User: The target is the flagellar protein FliT from Clostridium: MNELLKEYKDTSLSMVEKVKREEDISSFLKKRDSIINEINSLDIDKQIICDEIKALNIIEIEDELEKLIKNNMLNVKKEIKKIKQSREAYKRYADFNGNALIFSTKR

The starting nanobody, numbered sequentially, is: QWQLVESGGGLVQAGGSLRLSCTASGFFLPLRNVGWYRQTAGNEREWVAAISTSGRTDYADSVKGRFTISRDNAKNTVYLQMNSLKPEDTAVYYCAATTSPGYRGAGGNTYWGQGTPVTVSS

Modelled complex:
């Protein structure tokens, strides 16, 4: 059980670094799900598992991951709004001049 | 095989209270974010409340101050205490668990229960 929870912790720390770089974490999510399922199959008292999770500081890492992902989602929403506003301005400029030589490449 | 089972629904008069339970089997709920959702006939599913792995809670405006979400990790269970119930709270209530940290991209899954009906009579 402790080795599986240590692997879960290490995977979670790697996810924190990936999220900071705005990189894909889907394989890490699958790995964490697999570890959780393996722990559950050991038929260990859930309170013992919860106590070890606390001792390893896993809850603090989960909280950091949630904050980082929430912040990334808010930033993406802001960027989509900026892109829509830029596209509408570009479209109006192109329509009035009849020759759209100006390109938006903002990402 | 994993399973989420809701219980505690039923018929109650307006102003009354119910406590819903969501108990997991076949997976470890304490490392998952859990939410309650509800659905009325002909409408989309509506988010009600959520609790994170660290115990942070959040609520829809329509239920703030009346509903309380909590978790008992040793029992692998999440609860929704519903007080001051109104007829508009009538719905089928579903619990949903997702892989922490709540990201739902490729590789993360959301697990749904079967639902428990709640009817609030006026």
């Amino acid at each position: 059980m402790n080795e599986l929870l240590k692997e879960y912790k290490d995977t979670s720390l790697s996810m924190v670094e990936k999220v900071k770089r705005e990189e894909d974490i889907s394989s890490f999510l699958k790995k964490r799900d697999s570890i959780i399922n393996e722990i559950n199959s050991l038929d260990i008292d859930k309170q013992i598992i919860c106590d070890e999770i606390k001792a390893l500081n896993i809850i603090e890492i989960e909280d950091e991951l949630e904050k980082l992902i929430k912040n990334n989602m808010l930033n993406v929403k802001k960027e989509i709004k900026k892109i829509k506003q830029s596209r509408e301005a570009y479209k109006r400029y192109a329509d009035f001049n009849g020759n759209a030589l100006i390109f938006s490449t903002k990402r | 095989q994993w399973q989420l089972v809701e219980s505690g629904g039923g018929l109650v008069q307006a102003g009354g209270s119910l406590r819903l339970s969501c108990t997991a089997s076949g997976f470890f709920l304490p490392l998952r974010n859990v939410g309650w959702y509800r659905q009325t006939a002909g409408n989309e599913r509506e988010w009600v409340a959520a609790i994170s792995t660290s115990g942070r809670t959040d609520y829809a405006d329509s239920v703030k101050g009346r509903f309380t979400i909590s978790r008992d990790n040793a029992k692998n269970t999440v609860y929704l205490q519903m007080n001051s119930l109104k007829p508009e709270d009538t719905a089928v209530y579903y619990c949903a668990a997702t892989t922490s940290p709540g990201y739902r991209g490729a590789g993360g899954n959301t697990y749904w229960g079967q639902g428990t009906p709640v009817t609030v009579s006026s």

Model: All structures and binding effects described here are predicted rather than measured.

User: What happens with nanobody Phe27 to Gln, Ala106 to Asn and Gly107 to Thr?

Model: Phe27 grazes target Asn40, Gly107 grazes target Leu29, and Ala106 has no stable contact. The variant ranks far worse, so the starting design remains the parent. No reliable pose emerges, and such light contacts do not explain the loss.

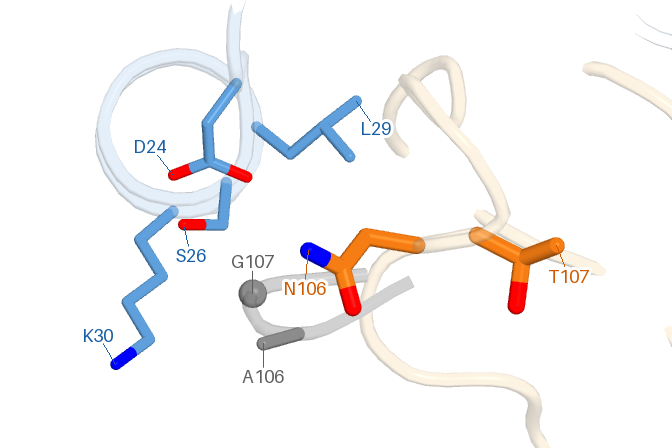
Ala106 to Asn and Gly107 to Thr, overlaid on the parent's pose near target Ser26 and Leu29, with old side chains gray, new ones orange and target residues blue. Here and below, any dashes link polar atoms that lie close in one sampled model; the discussion ignores those that don't recur across predictions.

User: What about Pro30 to Val, Leu31 to Tyr and Arg56 to Asp?

Model: Pro30 rests on target Cys50, Leu31 nestles against target Tyr8, Ile36 and Ile53, and Arg56 forms a salt bridge with target Asp63. Predicted affinity decreases sharply. The pose is uncertain, but tyrosine may crowd the hydrophobic patch, and aspartate may repel Asp63.

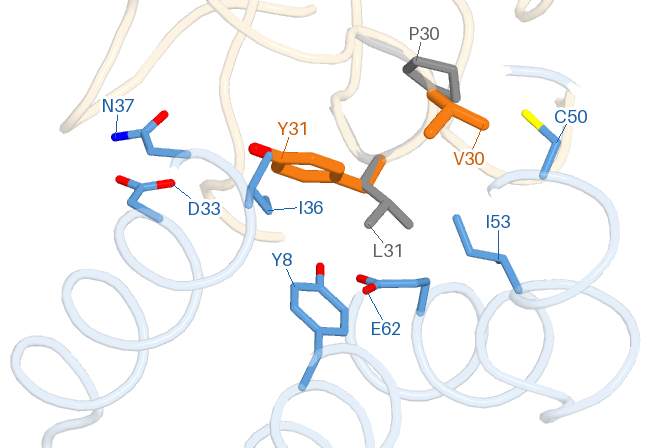
Leu31 to Tyr and Pro30 to Val, overlaid on the parent's pose near target Tyr8, Cys50 and Ile53.

User: And Gly26 to Leu, Ala106 to Glu and Gly107 to Val?

Model: Gly26 makes a backbone hydrogen bond to target Asn40, while the others hardly engage FliT. This is a much poorer predicted binder, with no dependable pose. Replacing the glycines may restrict the loops' shapes.

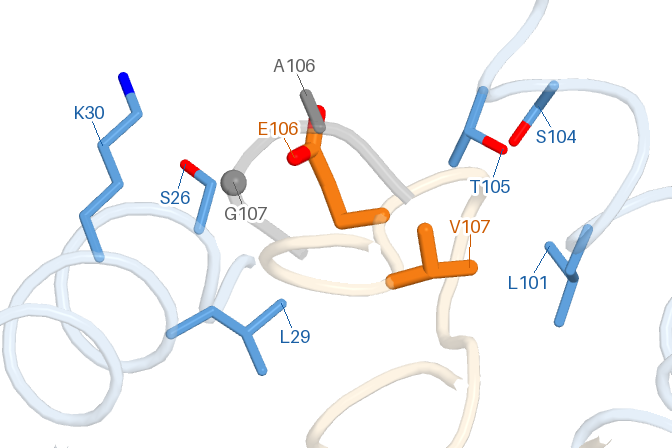
Ala106 to Glu and Gly107 to Val, with target Ser26, Leu29 and Lys30.

User: How do Thr99 to Ala and Asn109 to Tyr fare?

Model: Thr99 lies against target Asp33, which Asn109 brushes. The ranking hardly moves, and the parent stays. Ala99 skims Asp33 and Tyr109 skims target Arg107, while new packing of binder Ser100 on target Leu29 may compensate.

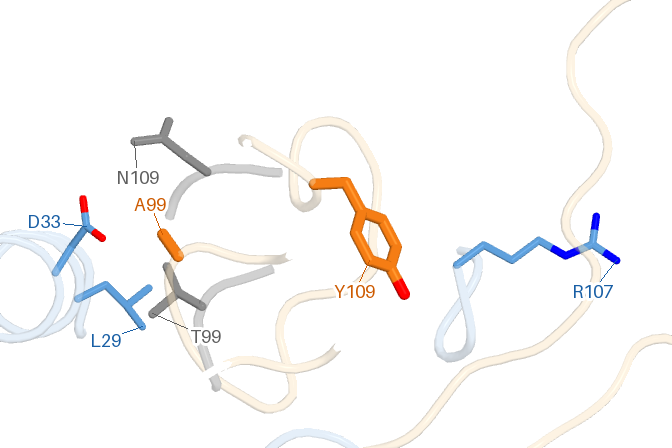
Thr99 to Ala and Asn109 to Tyr, with target Leu29, Asp33 and Arg107.

User: What about Thr99 to Ser with Gly102 to Leu?

Model: Thr99 touches target Asp33, and Gly102 has no steady partner. The modelled interface improves, making this the parent. Ser99 hydrogen-bonds to Asp33 and, through its backbone, to target Arg32. Leu102 covers target Ile69, Lys70 and Met73, and binder Phe28 gains contacts with target Ile39 and Asn40. Both polar bonding and nonpolar burial plausibly help, though their shares are unknown.

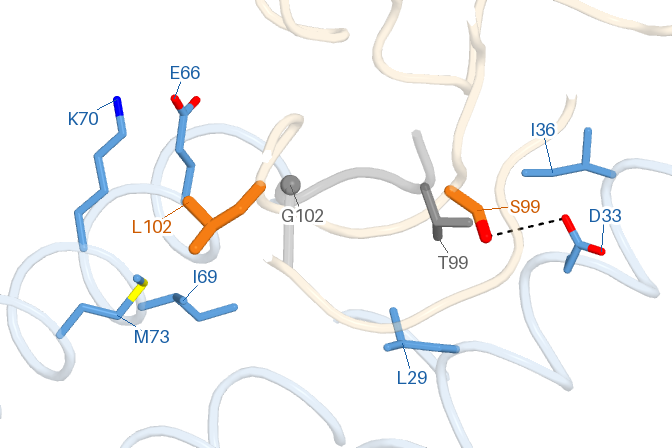
Thr99 to Ser and Gly102 to Leu, with target Asp33, Ile69, Lys70 and Met73.

User: And Thr53 to Ser with Ser54 to Asp?

Model: Thr53 leans on target Glu62, and Ser54 on target Asp63. The modelled interface deteriorates badly. Ser53 keeps only faint contacts, and Asp54 meets target Ile59 but sits near Asp63 and Glu66, where like charges probably repel.

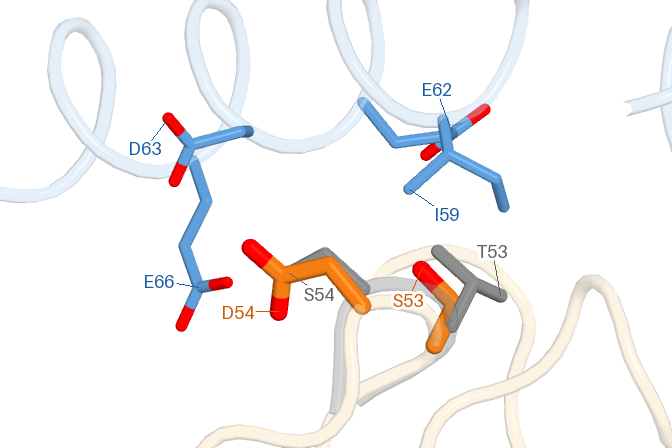
Ser54 to Asp and Thr53 to Ser, with target Glu62, Asp63 and Glu66.

User: What do Phe28 to Gln and Ser54 to Arg do?

Model: Phe28 lies among target Ile36, Ile39, Lys46, Ile49 and Ile53, its backbone bonded to Asn40. Ser54 touches target Asp63. The design ranks far worse and cannot be placed reliably. Losing the ring's hydrophobic packing is a likely cause, though arginine may also be too bulky.

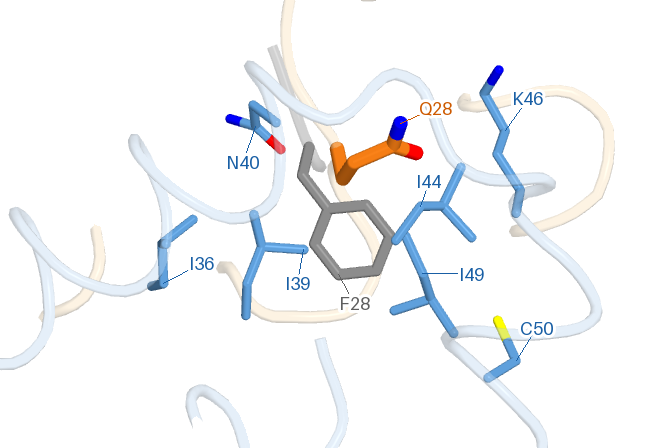
Phe28 to Gln, with target Ile36, Ile39, Lys46 and Ile49.

User: What about Asn33 to Thr, Thr53 to Val and Tyr103 to Gly?

Model: Asn33 has no stable contact, Thr53 meets target Glu62, and Tyr103 grazes target Glu66 and Lys70. Predicted affinity increases greatly, and this becomes the parent. Val53 retains the Glu62 contact and adds a backbone hydrogen bond to Glu66, which binder Ser54 now also bonds through backbone and side chain. Thr33 and Gly103 lack steady partners. The substitutions together may seat CDR2 better on the acidic helix.

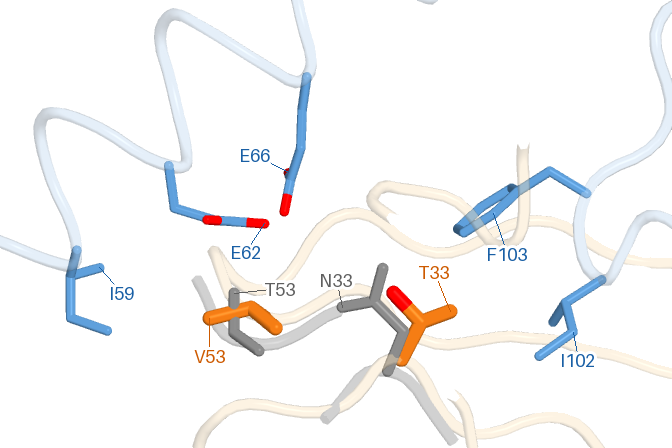
Thr53 to Val and Asn33 to Thr, with target Glu62, Glu66 and Phe103.

User: And Gly105 to Ser with Ala106 to Ser?

Model: Gly105 brushes target Leu29, and the Ala106 backbone bonds to target Ser26. Predicted affinity is essentially unchanged, so the parent stays. Ser105 meets target Ile25 and binder Gly26 bonds to target Asn40, but Ser106 loses the Ser26 bond, suggesting an even trade.

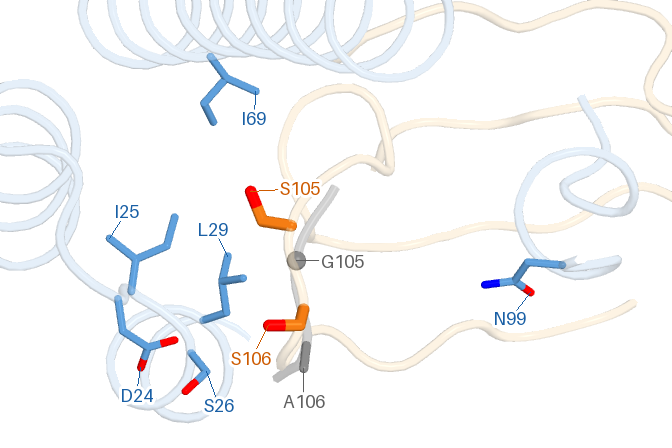
Ala106 to Ser and Gly105 to Ser, with target Ile25, Ser26 and Leu29.

User: How about Pro30 to Met, Ser99 to Thr and Gly103 to Ala?

Model: Pro30 touches target Cys50, Ser99 bonds to target Arg32 and Asp33, and Gly103 is free of contacts. The result is a far poorer predicted binder. Met30 reaches more of the target, but the pose shifts, Thr99 loses the Asp33 hydrogen bond, and CDR2 loses its backbone bonds to target Glu66. Those losses probably outweigh the added packing.

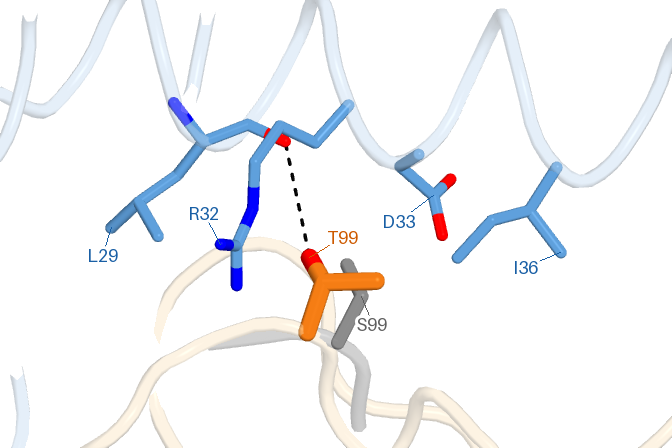
Ser99 to Thr, with target Leu29, Arg32 and Asp33.

User: What follows from Ser100 to Pro and Gly107 to Ser?

Model: Both original residues skim target Leu29, with Gly107 also near target Ser26 and Lys30. The variant ranks about level and is not kept. In a shifted pose, Pro100 touches target Ile36 and takes over binder Ser99's bond to target Arg32, while Ser107 has no steady contact. Reduced packing by binder Leu102 may cancel any gain.

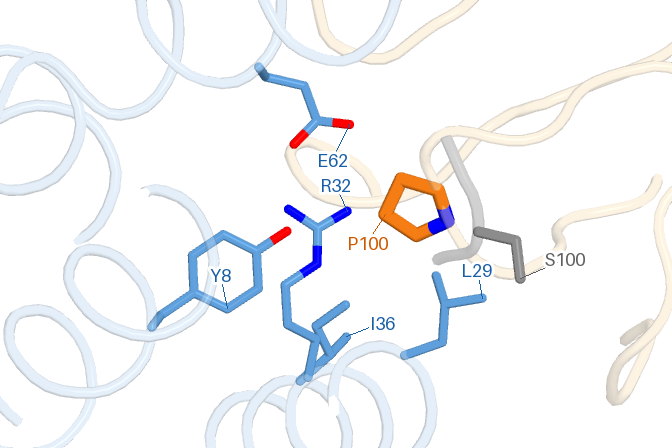
Ser100 to Pro, with target Leu29, Arg32 and Ile36.

User: And Ser54 to Asp with Leu102 to Gly?

Model: Ser54 touches target Asp63 and bonds to Glu66, while Leu102 covers target Glu66, Ile69 and Lys70. Predicted affinity decreases. Asp54 again faces negative charges, and Gly102 keeps only glancing contacts, so repulsion and lost packing may both contribute.

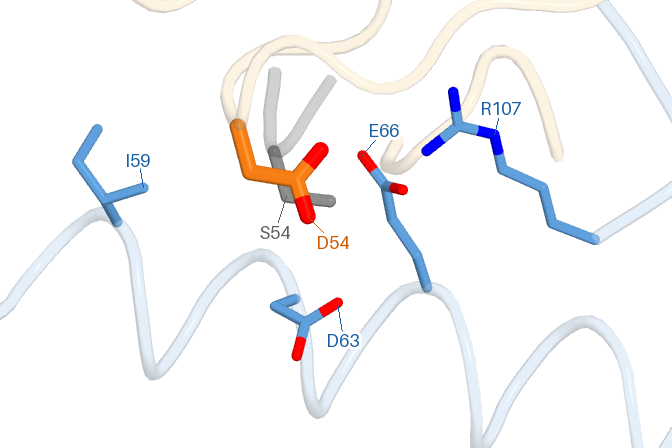
Ser54 to Asp, with target Asp63 and Glu66.

User: What about binder Arg32 to Phe, Pro101 to Glu and Gly107 to Leu?

Model: Arg32 touches target Ile36 and bonds to Asn37, Pro101 sits against target Leu29, Leu65 and Ile69, and Gly107 makes only light contacts. The modelled interface deteriorates markedly. The pose moves, with Phe32 on Ile36, Leu107 scarcely engaged and Glu101 displaced to target Ile102 and Phe103. A charge probably suits proline's hydrophobic site poorly, though this trial does not isolate it.

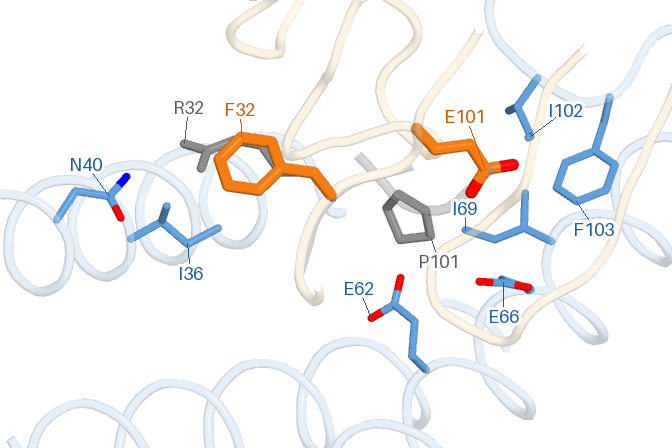
Pro101 to Glu and Arg32 to Phe, with target Ile36, Ile69, Ile102 and Phe103.

User: How do Thr33 to Asn, Val53 to Thr and Ser99 to Thr fare?

Model: Thr33 lacks a steady partner, Val53 engages target Glu62 and Glu66, and Ser99 bonds to target Arg32 and Asp33. This combination ranks worse. Asn33 grazes Glu66 and Thr53 still meets Glu62, but CDR2's backbone bonds to Glu66 disappear, and Thr99 touches Asp33 without bonding. Poorer hydrogen bonding is a plausible cause.

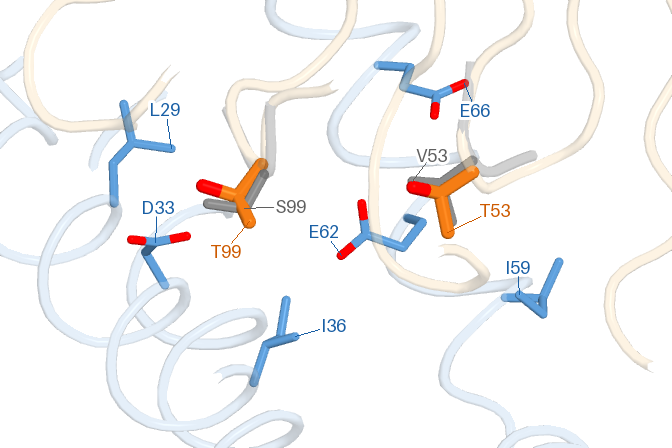
Ser99 to Thr and Val53 to Thr, with target Asp33, Glu62 and Glu66.

User: And Ser54 to Tyr with Gly108 to Asn?

Model: Ser54 contacts target Asp63 and bonds to Glu66, while Gly108 brushes target Leu29 and Asp33. Predicted affinity decreases steeply. The pose shifts, Tyr54 keeps Asp63 but loses the Glu66 bonds, and Asn108 finds no partner. Binder Asn109 also loses its bond to Asp33. The ring may be too large for serine's place.

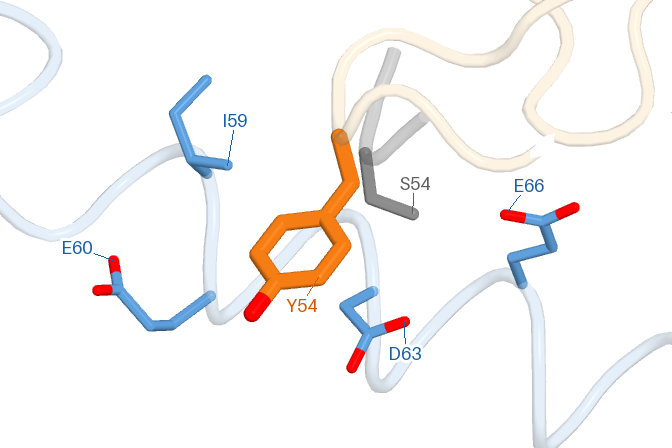
Ser54 to Tyr, with target Asp63 and Glu66.

User: What about Gly26 to Ile, Val53 to Lys and Gly107 to Arg?

Model: The glycines touch FliT only lightly, while Val53 engages target Glu62 and Glu66. This is a much poorer predicted binder. Lys53 forms a salt bridge with Glu66, and Ile26 and Arg107 add little contact. However, the pose shifts and binder Phe28 loses target Asn40, Lys46 and Ile49, probably costing more than the charge pair supplies.

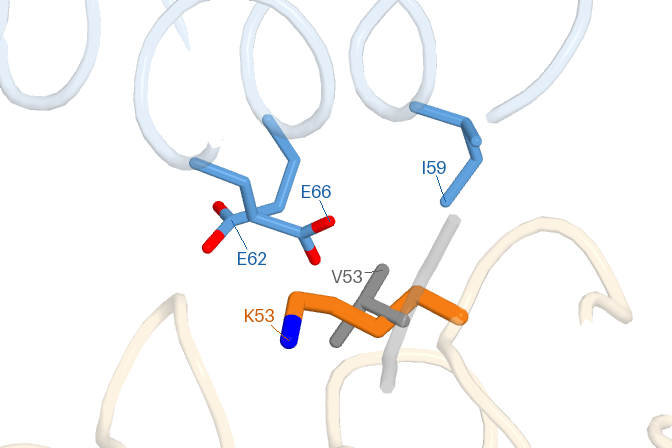
Val53 to Lys, with target Ile59, Glu62 and Glu66.

User: What happens with binder Pro30 to Val and Arg32 to Leu?

Model: Pro30 rests on target Cys50, and Arg32 touches target Ile36 and bonds to Asn37. The design ranks better and becomes the parent. Val30 spans target Cys50 and Ile53, while Leu32 only grazes Ile36. Binder Phe28 trades target Cys50 and Ile53 for Ile39 and Ile44, and binder Phe27 settles on target Asn40. CDR1 may thus fit the hydrophobic patch better, through either substitution or both.

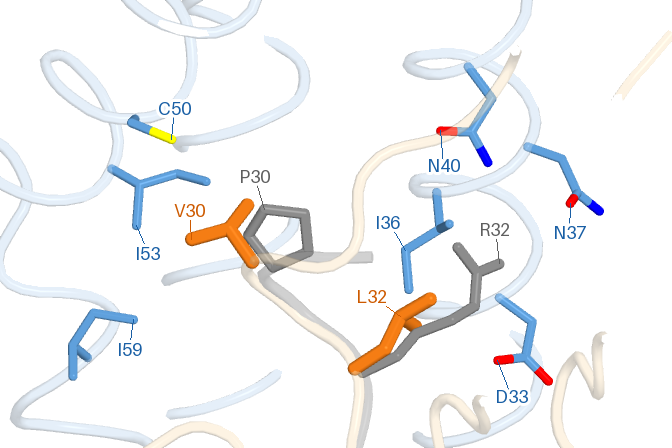
Arg32 to Leu and Pro30 to Val, with target Ile36, Cys50 and Ile53.

User: And Phe27 to Leu with Gly108 to Tyr?

Model: Phe27 lies on target Asn40, and the Gly108 backbone bonds to target Asp33. Predicted affinity holds about steady, and the parent is retained. Both new residues merely brush those partners, suggesting that these contacts are dispensable.

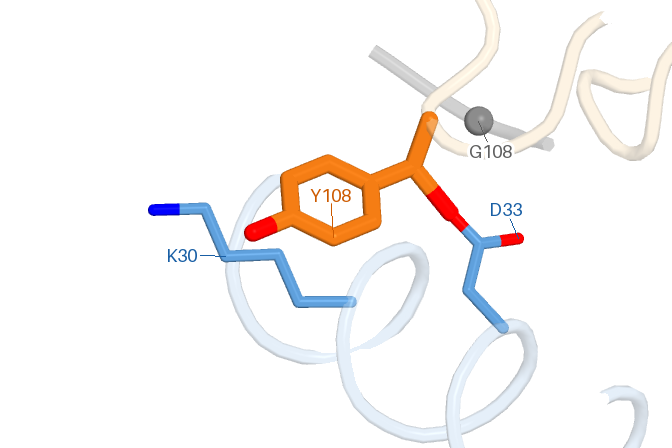
Gly108 to Tyr, with target Lys30 and Asp33.

User: How about Leu32 to Val, Arg56 to Ile and Ala106 to Phe?

Model: Leu32 grazes target Ile36, and Ala106 target Leu29. Arg56 forms salt bridges with target Asp63 and Glu66, though it lies near Lys70. The modelled interface deteriorates. Val32 and Phe106 have no stable contacts, and Ile56 scarcely reaches the acids, so the lost salt bridges are the likeliest cause.

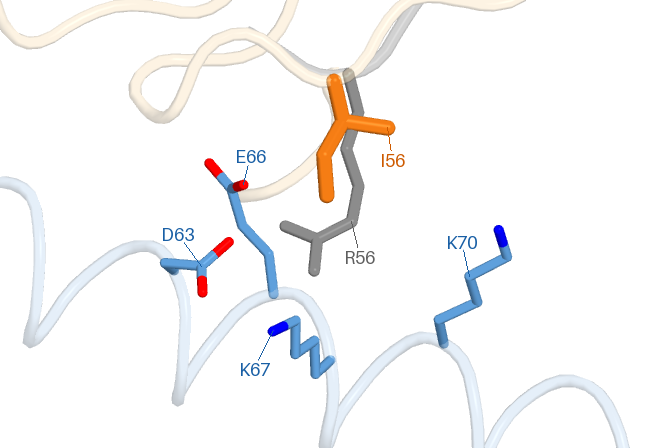
Arg56 to Ile, with target Asp63, Glu66 and Lys70.

User: Which design ranks best overall, and what does FliT want from a binder?

Model: The best ranks far above the start and carries Pro30 to Val, Arg32 to Leu, Asn33 to Thr, Thr53 to Val, Thr99 to Ser, Gly102 to Leu and Tyr103 to Gly: QWQLVESGGGLVQAGGSLRLSCTASGFFLVLLTVGWYRQTAGNEREWVAAISVSGRTDYADSVKGRFTISRDNAKNTVYLQMNSLKPEDTAVYYCAATSSPLGRGAGGNTYWGQGTPVTVSS

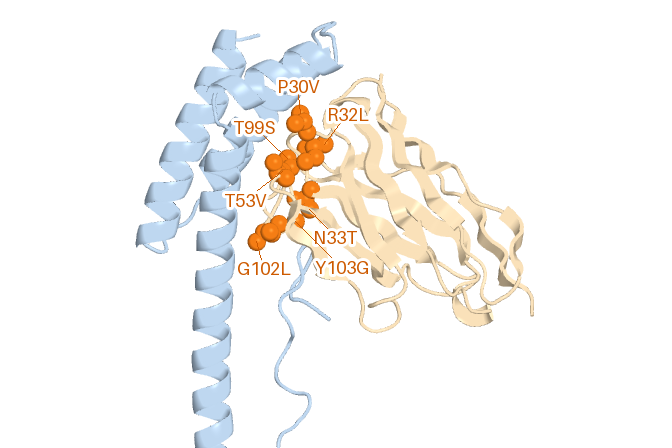
The final complex, with the target pale blue, the binder pale orange and side chains that differ from the start as orange spheres.

The predictions favor hydrophobic side chains in CDR1, where Phe28, Val30 and Leu31 cover target Tyr8, Ile39, Ile49, Cys50 and Ile53. In CDR3, they favor nonpolar Pro101 and Leu102 against target Leu29, Leu65 and Ile69, with a small Ser99 bonding to target Asp33. The target's acidic Glu62, Asp63 and Glu66 are best matched in CDR2 by compact Val53, hydrogen-bonding Ser54 and positive Arg56.

They disfavor acidic residues at binder positions 54, 56 and 101, bulk at 54, and a polar replacement for Phe28. Substitutions across binder positions 105 to 109 bring no clear gain. Because every trial combines substitutions, these preferences are inferences, but they suggest avoiding added contacts that dislodge binder Phe28 or break CDR2's hydrogen bonds to target Glu66.